Student: The target is plastocyanin from Actinomycetes: MSTLRLSVSLTLAAALLTGCGGGDDAGTDPAGGSDSDVVITIVDFDYDIAGPVEPGSEVTVVNQDEVGHTVTSDEEGLFDVTVAPGQEVSFTAPDEAGEYPFFCIPHPDMVATLVVE

The starting nanobody, numbered sequentially, is: EVQLLESGGGLVQPGGSLRLSCAASGRTEGLRLLGWFRQAPGKGREFVATIKWSDGDTYYGDSVKGRFTISRDNSKNTAYLQMNSLRAEDTAVYYCAAIQSRKSSPGGPNRYDYWGQGTQVTVSS

The predicted pose of the binder on its target:
């Protein structure tokens, strides 16, 4: 009797999607910076803020120091991001216009104000 | 209106361990961050660790990461610093420091609102 040959290749390793789609080191590193994409630059243990932002907008932070820093709002719960050395992160600005003081958790003398208008 | 009381300092040999406690009292509602800084003789104050009171998220200084662990007991308004694998360069006065939740900036240049009097840790053979 003839043998049945039903070879169905299967085996799409889920890891492939995770690995490839997880270009986790993707790639915002150098490509930001066109037309004031960066709002907050951290350098020499200080914040350099490019200007006011619109409510609910994306705030991009670049850390040019060789140590980690945070951008942590004085009012709890508004924003708190950690930025590794040489890295870039983003957070969402508060939804209401106003002045939002912030600091660095490890370096409490590092302080600044985000203006939302 | 928040008082911070550190305890647990002392003399220990290199490679040893100590556990510091910081008990917060007074008007502790809205406690946000509680942690430690340290100051060795002739040096500036260095961040050690802090813990977020609401969810237990932790922040560590680079020089202590992997060796020190901060934890909290909200029912006692107390933070604990477990210091393992101690080295001579860990010798310092350790200050507990706290931030309360607020809607406006404090007036001072430092964002940690409250400080303890410090406890001495000495690592020496």
């Amino acid at each position: 009797m003839s043998t049945l040959r039903l070879s169905v290749s299967l085996t799409l390793a889920a890891a492939l999607l995770t690995g490839c789609g997880g270009g986790d080191d993707a790639g915002t590193d150098p490509a930001g910076g066109s037309d004031s994409d960066v709002v907050i630059t951290i350098v020499d243990f200080d914040y350099d803020i490019a200007g006011p932002v619109e409510p609910g907008s994306e705030v991009t932070v670049v850390n040019q120091d060789e140590v980690g820093h945070t951008v942590t709002s004085d009012e709890e719960g508004l924003f708190d991001v950690t930025v590794a050395p040489g890295q870039e992160v983003s957070f969402t600005a508060p939804d209401e216009a106003g002045e939002y003081p912030f600091f660095c958790i490890p370096h409490p003398d590092m302080v600044a104000t985000l203006v939302v208008e | 209106e928040v008082q911070l009381l550190e305890s647990g300092g002392g003399l220990v040999q290199p490679g040893g361990s100590l556990r510091l406690s910081c008990a917060a009292s007074g008007r502790t509602e809205g406690l946000r961050l509680l942690g430690w800084f340290r100051q060795a003789p002739g040096k500036g104050r260095e961040f050690v660790a802090t813990i977020k009171w609401s969810d237990g998220d932790t922040y560590y200084g680079d020089s202590v990461k992997g060796r020190f662990t901060i934890s909290r007991d909200n029912s006692k308004n107390t933070a604990y610093l477990q210091m393992n694998s101690l080295r001579a360069e860990d010798t310092a006065v350790y200050y507990c420091a706290a931030i309360q939740s607020r809607k406006s900036s404090p007036g001072g240049p430092n964002r940690y609102d409250y400080w303890g009097q410090g406890t001495q840790v000495t690592v020496s053979s």

All structures and binding outcomes here are computed predictions, not measurements.

What do the nanobody mutations Y59W and S105K do?

Tutor: Y59 rests against target T70 and I105 and hydrogen-bonds to D80, while S105 bonds to target D74 and touches P101. The mutant ranks worse than the start, which remains the working design. W59 keeps only the I105 contact, and K105 hardly reaches the target. The larger side chains may fit poorly, though their effects can't be separated.

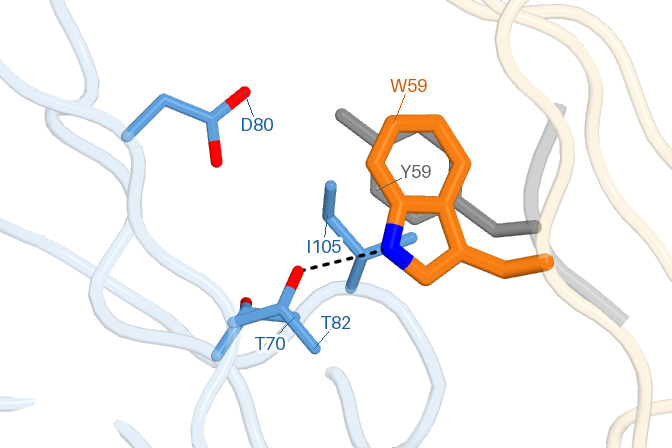
Y59W near target T70, D80 and I105, with the old side chain gray, the new one orange and target residues blue. Each close-up shows one of several predicted models, with close polar atoms joined by dashes; the text counts only contacts that most of the models share.

Student: What about S54K with R111E?

Tutor: S54 grazes target E76. R111, in CDR3, forms a salt bridge with target D74, lies against F103 and V111, and bonds backbone to backbone with P108. This pair is expected to hurt. K54 gains a salt bridge to E76, but E111 loses steady contact and the pose shifts, plausibly because D74 repels it.

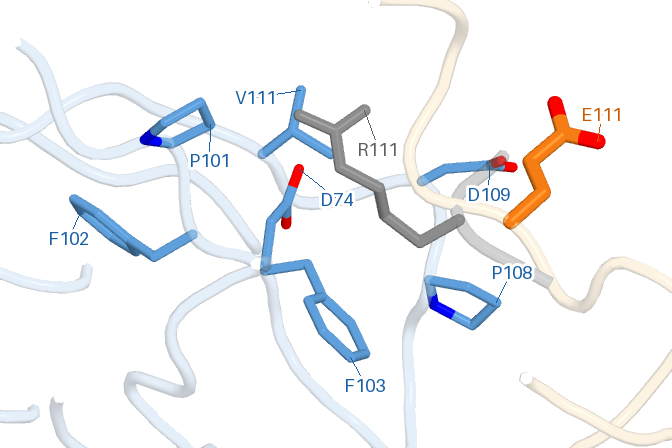
R111E near target D74, F103, P108 and V111.

Student: And Y112M alone?

Tutor: Y112 hydrogen-bonds to the backbone of target I105 and leans on P108. The mutant scores below the working design. Methionine keeps P108 but loses the bond, while binder S105 and R111 also lose contacts. That wider loosening of CDR3 may be the cost.

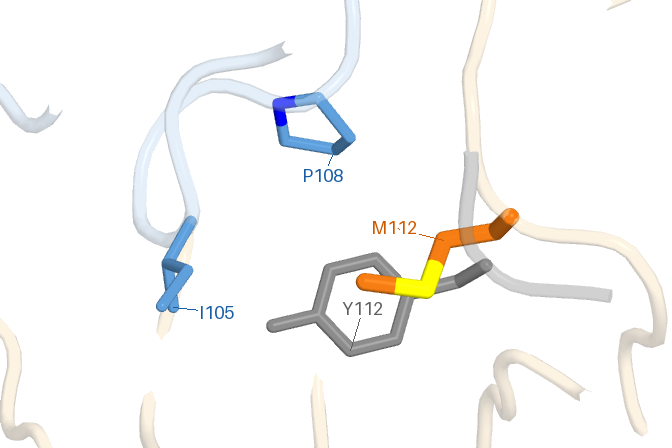
Y112M beside target I105 and P108.

Student: How does Y59Q fare?

Tutor: It replaces the CDR2 tyrosine touching target T70, D80 and I105. It is predicted to be harmless, but isn't kept. Q59 still meets I105, now joined by binder T50, so the ring and its bond to D80 seem dispensable.

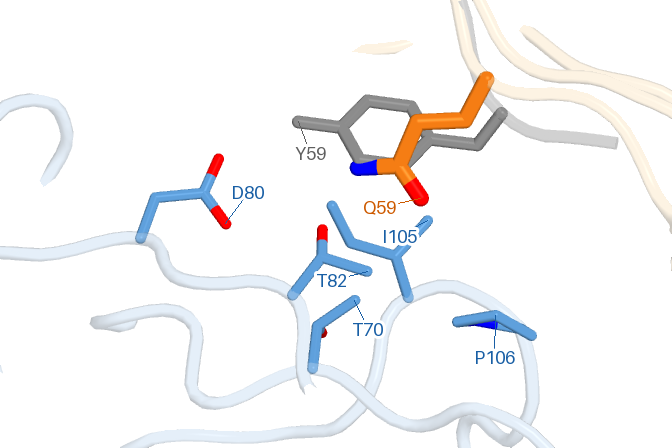
Y59Q near target T70, D80 and I105.

Student: What happens with K52M, R102G and R111L?

Tutor: K52 pairs with target D80, R102 skims D74, E75 and E76, and R111 pairs with D74. The combination is predicted to be harmful. L111 touches target F103, P108 and V111, but both salt bridges vanish and G102 makes no lasting contact. Removing positive charges probably suits this acidic surface poorly.

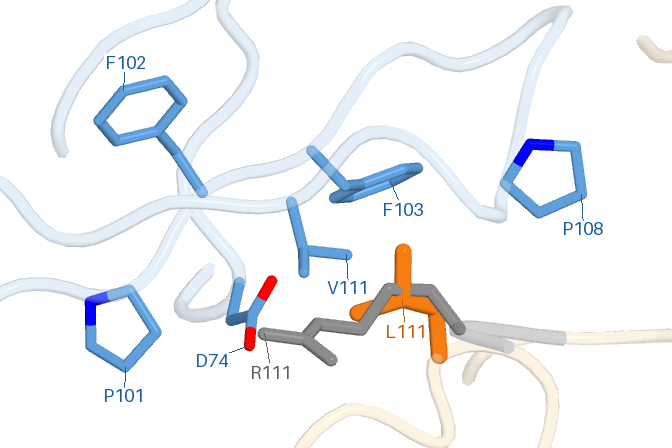
R111L near target D74, F103, P108 and V111.

Student: And R32Y, D55S and N110Y?

Tutor: R32, in CDR1, bonds to the backbone of target S73 and D74 and touches E76. D55 has no steady partner, and N110 touches target P108 and bonds to D109. This mutant ranks better and becomes the working design. Y32 keeps the S73 bond and lies along D74 and E76, Y110 covers P108 and D109, and S55 stays clear. The rings may offer broader packing, but no single mutation can take the credit.

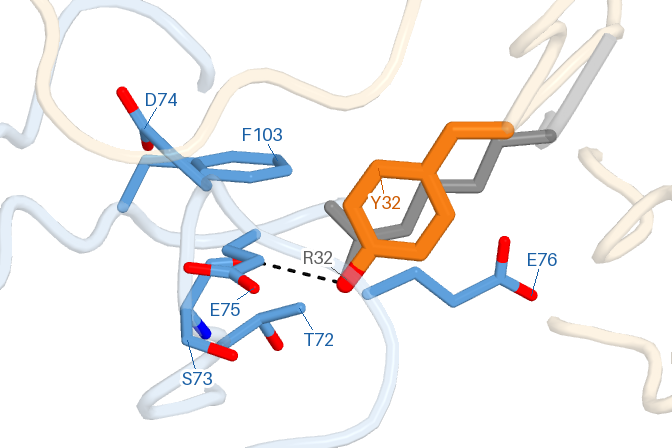
R32Y beside target S73, D74 and E76.

Student: What do Y32H and S105H do?

Tutor: Y32 has those contacts with target S73, D74 and E76, while S105 now only brushes D74 and P101. The mutant scores far below the working design. H32 retains only E76, H105 has no stable contact, and binder S101, R102 and K103 lose contacts with the same acidic loop. Tyrosine may help seat CDR3 there.

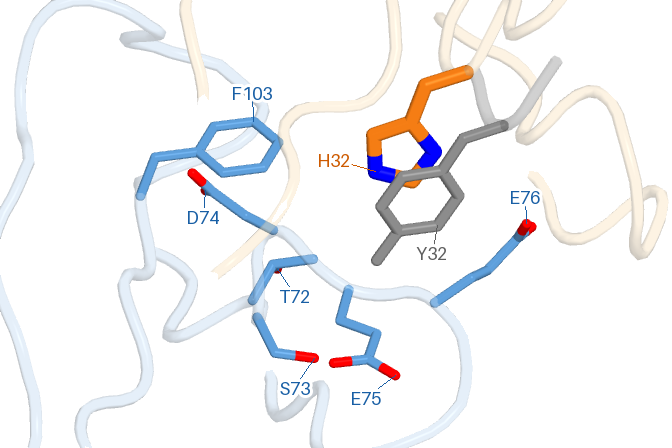
Y32H beside target S73, D74 and E76.

Student: Suppose Y32R and Y110N restore the original residues, alongside I99V?

Tutor: Y32 sits on the acidic loop, Y110 on target P108 and D109, and I99 on target F103. The set is expected to hurt. R32 and N110 recover their original contacts and V99 still touches F103, but binder S101 and R102 lose bonds to the loop's backbone. At least one tyrosine probably matters, though the smaller valine could contribute.

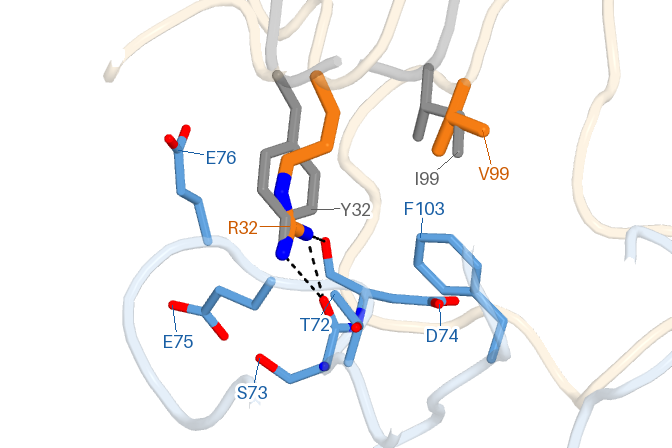
Y32R and I99V near target S73, D74, E76 and F103.

Student: What about Q100F and P109Y?

Tutor: In CDR3, Q100 has no steady contact, and P109 just grazes target P108, D109 and V111. The pair is predicted to be helpful and joins the working design. Both new rings scarcely touch the target, although binder R102 gains a salt bridge with D74. Their own contacts don't explain the gain; a change in loop shape might.

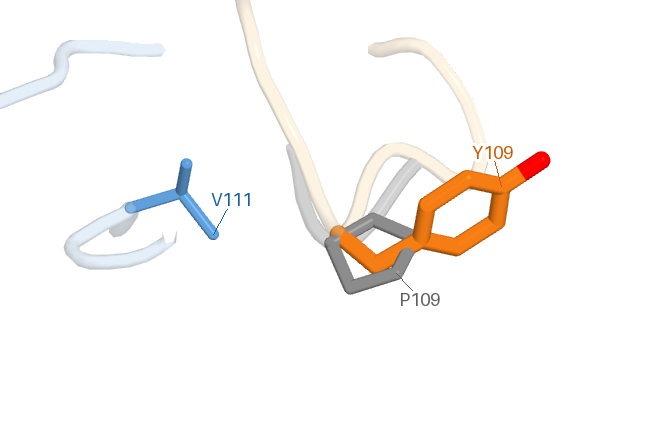
P109Y near target V111.

Student: How do Y32R, Y59H and K103R fare?

Tutor: Y32 contacts target S73 and E76, Y59 contacts D80 and I105, and K103 rests on E75. The mutant ranks far worse. R32 bonds to the backbone of S73 and D74, but H59 keeps only I105, R103 disengages, and binder L33 leaves target F103. Binder S101 and R102 again lose bonds to the target backbone, suggesting that R32 supports CDR3 less well.

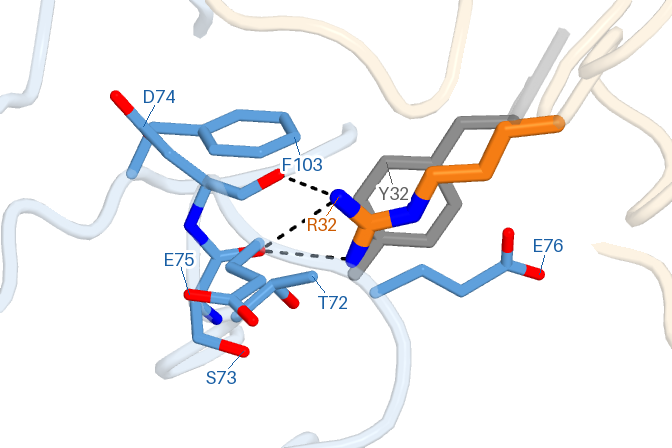
Y32R near target S73, D74, E76 and F103.

Student: And Y112E alone?

Tutor: Y112 still bonds to the backbone of target I105 and touches P108. The mutation is expected to help, and is carried forward. E112 has no steady target contact. Elsewhere, binder Y32 reaches target F103, binder S101 bonds to D74's backbone and binder Y109 meets E75, while R102 loses its hold. The gain may come from this rearrangement. Since glutamate also gives up the I105 bond, that loss alone can't explain the methionine result.

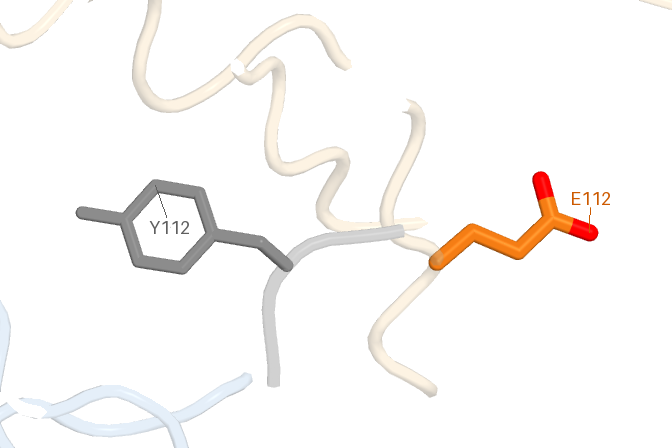
Y112E, with the old binder laid onto the new pose and no target residue close enough to draw.

Student: What comes of Y32N, S54T and I99F?

Tutor: Y32 contacts target S73, E76 and F103, S54 bonds to E76, and I99 touches F103. The mutant scores about level with the working design, which stays. N32 and T54 both rest on E76, and F99 spans target F103 and P108. Its extra packing may offset the loss of tyrosine.

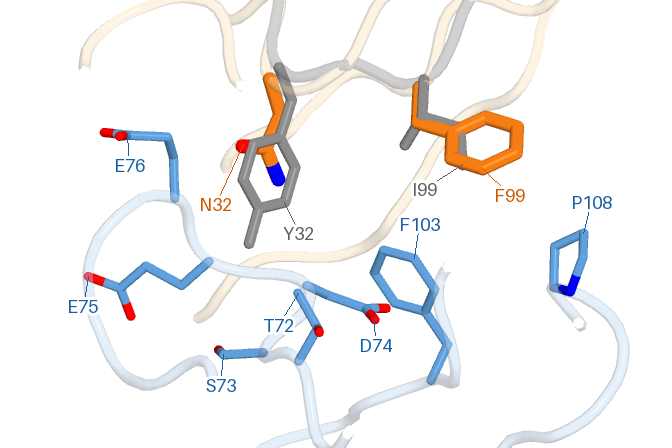
Y32N and I99F near target S73, E76, F103 and P108.

Student: And S54K, Y59N and R111M?

Tutor: S54 bonds to target E76, Y59 contacts D80 and I105, and R111 lies across D74, F103 and P108, bonding to P108's backbone. Together they are predicted to be harmful. K54 forms a salt bridge with E76, but N59 makes only faint contact. M111 keeps the packing and trades the P108 bond for one to D74. The changes at 59 and 111 may outweigh the new bridge.

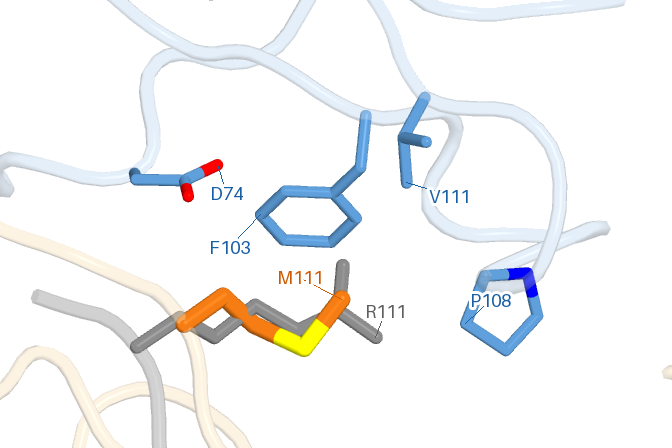
R111M near target D74, F103, P108 and V111.

Student: What do K52R and D113I do?

Tutor: K52 pairs with target D80, and D113 has no regular partner. The mutations are predicted to be harmless, and aren't adopted. R52 bridges both E76 and D80, and I113 touches target P108. Either positive residue seems to serve at 52, and added contacts needn't improve the ranking.

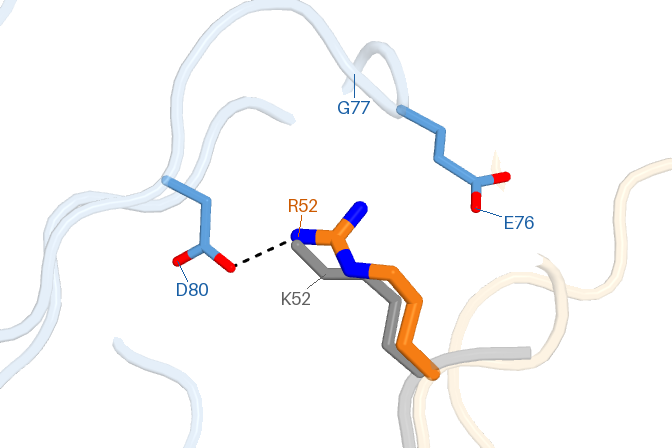
K52R near target E76, G77 and D80.

Student: What about S54G?

Tutor: S54, in CDR2, hydrogen-bonds to target E76. The mutant ranks about the same, so serine stays. Glycine bonds to E76 through its backbone, which may stand in for the hydroxyl.

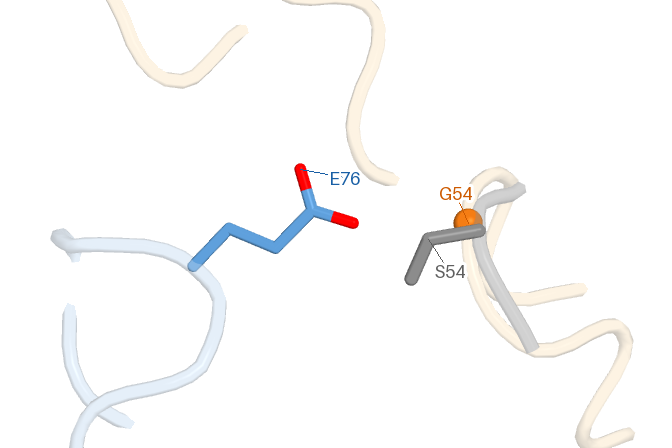
S54G beside target E76.

Student: Which design ranks best overall?

Tutor: The one carrying R32Y, D55S, Q100F, P109Y, N110Y and Y112E. It ranks far better than the start, with a confidently predicted interface: EVQLLESGGGLVQPGGSLRLSCAASGRTEGLYLLGWFRQAPGKGREFVATIKWSSGDTYYGDSVKGRFTISRDNSKNTAYLQMNSLRAEDTAVYYCAAIFSRKSSPGGYYREDYWGQGTQVTVSS

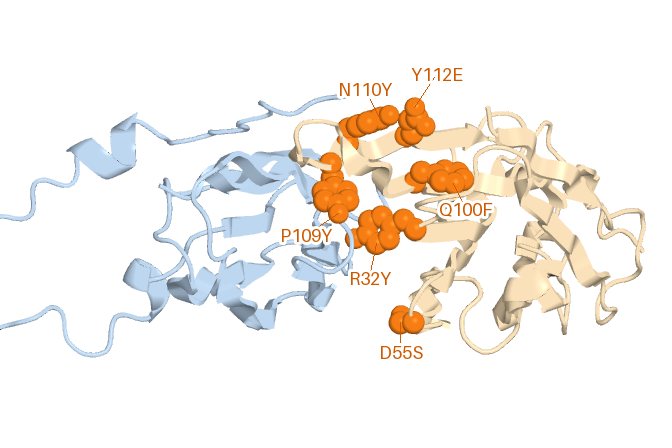
The final complex, with the target pale blue, the binder pale orange and side chains that differ from the start as orange spheres.

Student: So what does this target want from a binder?

Tutor: The predictions favor hydrophobic cover over target F103, I105, P106 and P108, supplied by binder L33, F37, F47 and I99. Around it, they favor positive partners for the acids: binder K52, or arginine, for target D80, and binder R45 for target D109. Along target S73 to E76, they favor tyrosine at binder position 32, hydrogen bonds from S101, and arginine at 111, which also reaches the hydrophobic patch.

Binder position 54 tolerates glycine and 59 tolerates glutamine. Glutamate at 112 and the aromatic pair at 100 and 109 appear to help largely indirectly.

They disfavor methionine at 112 and, judging only from combined mutations, histidine or arginine at 32 and replacing R111. In neither mutant carrying K54 does its new salt bridge make up for the accompanying changes.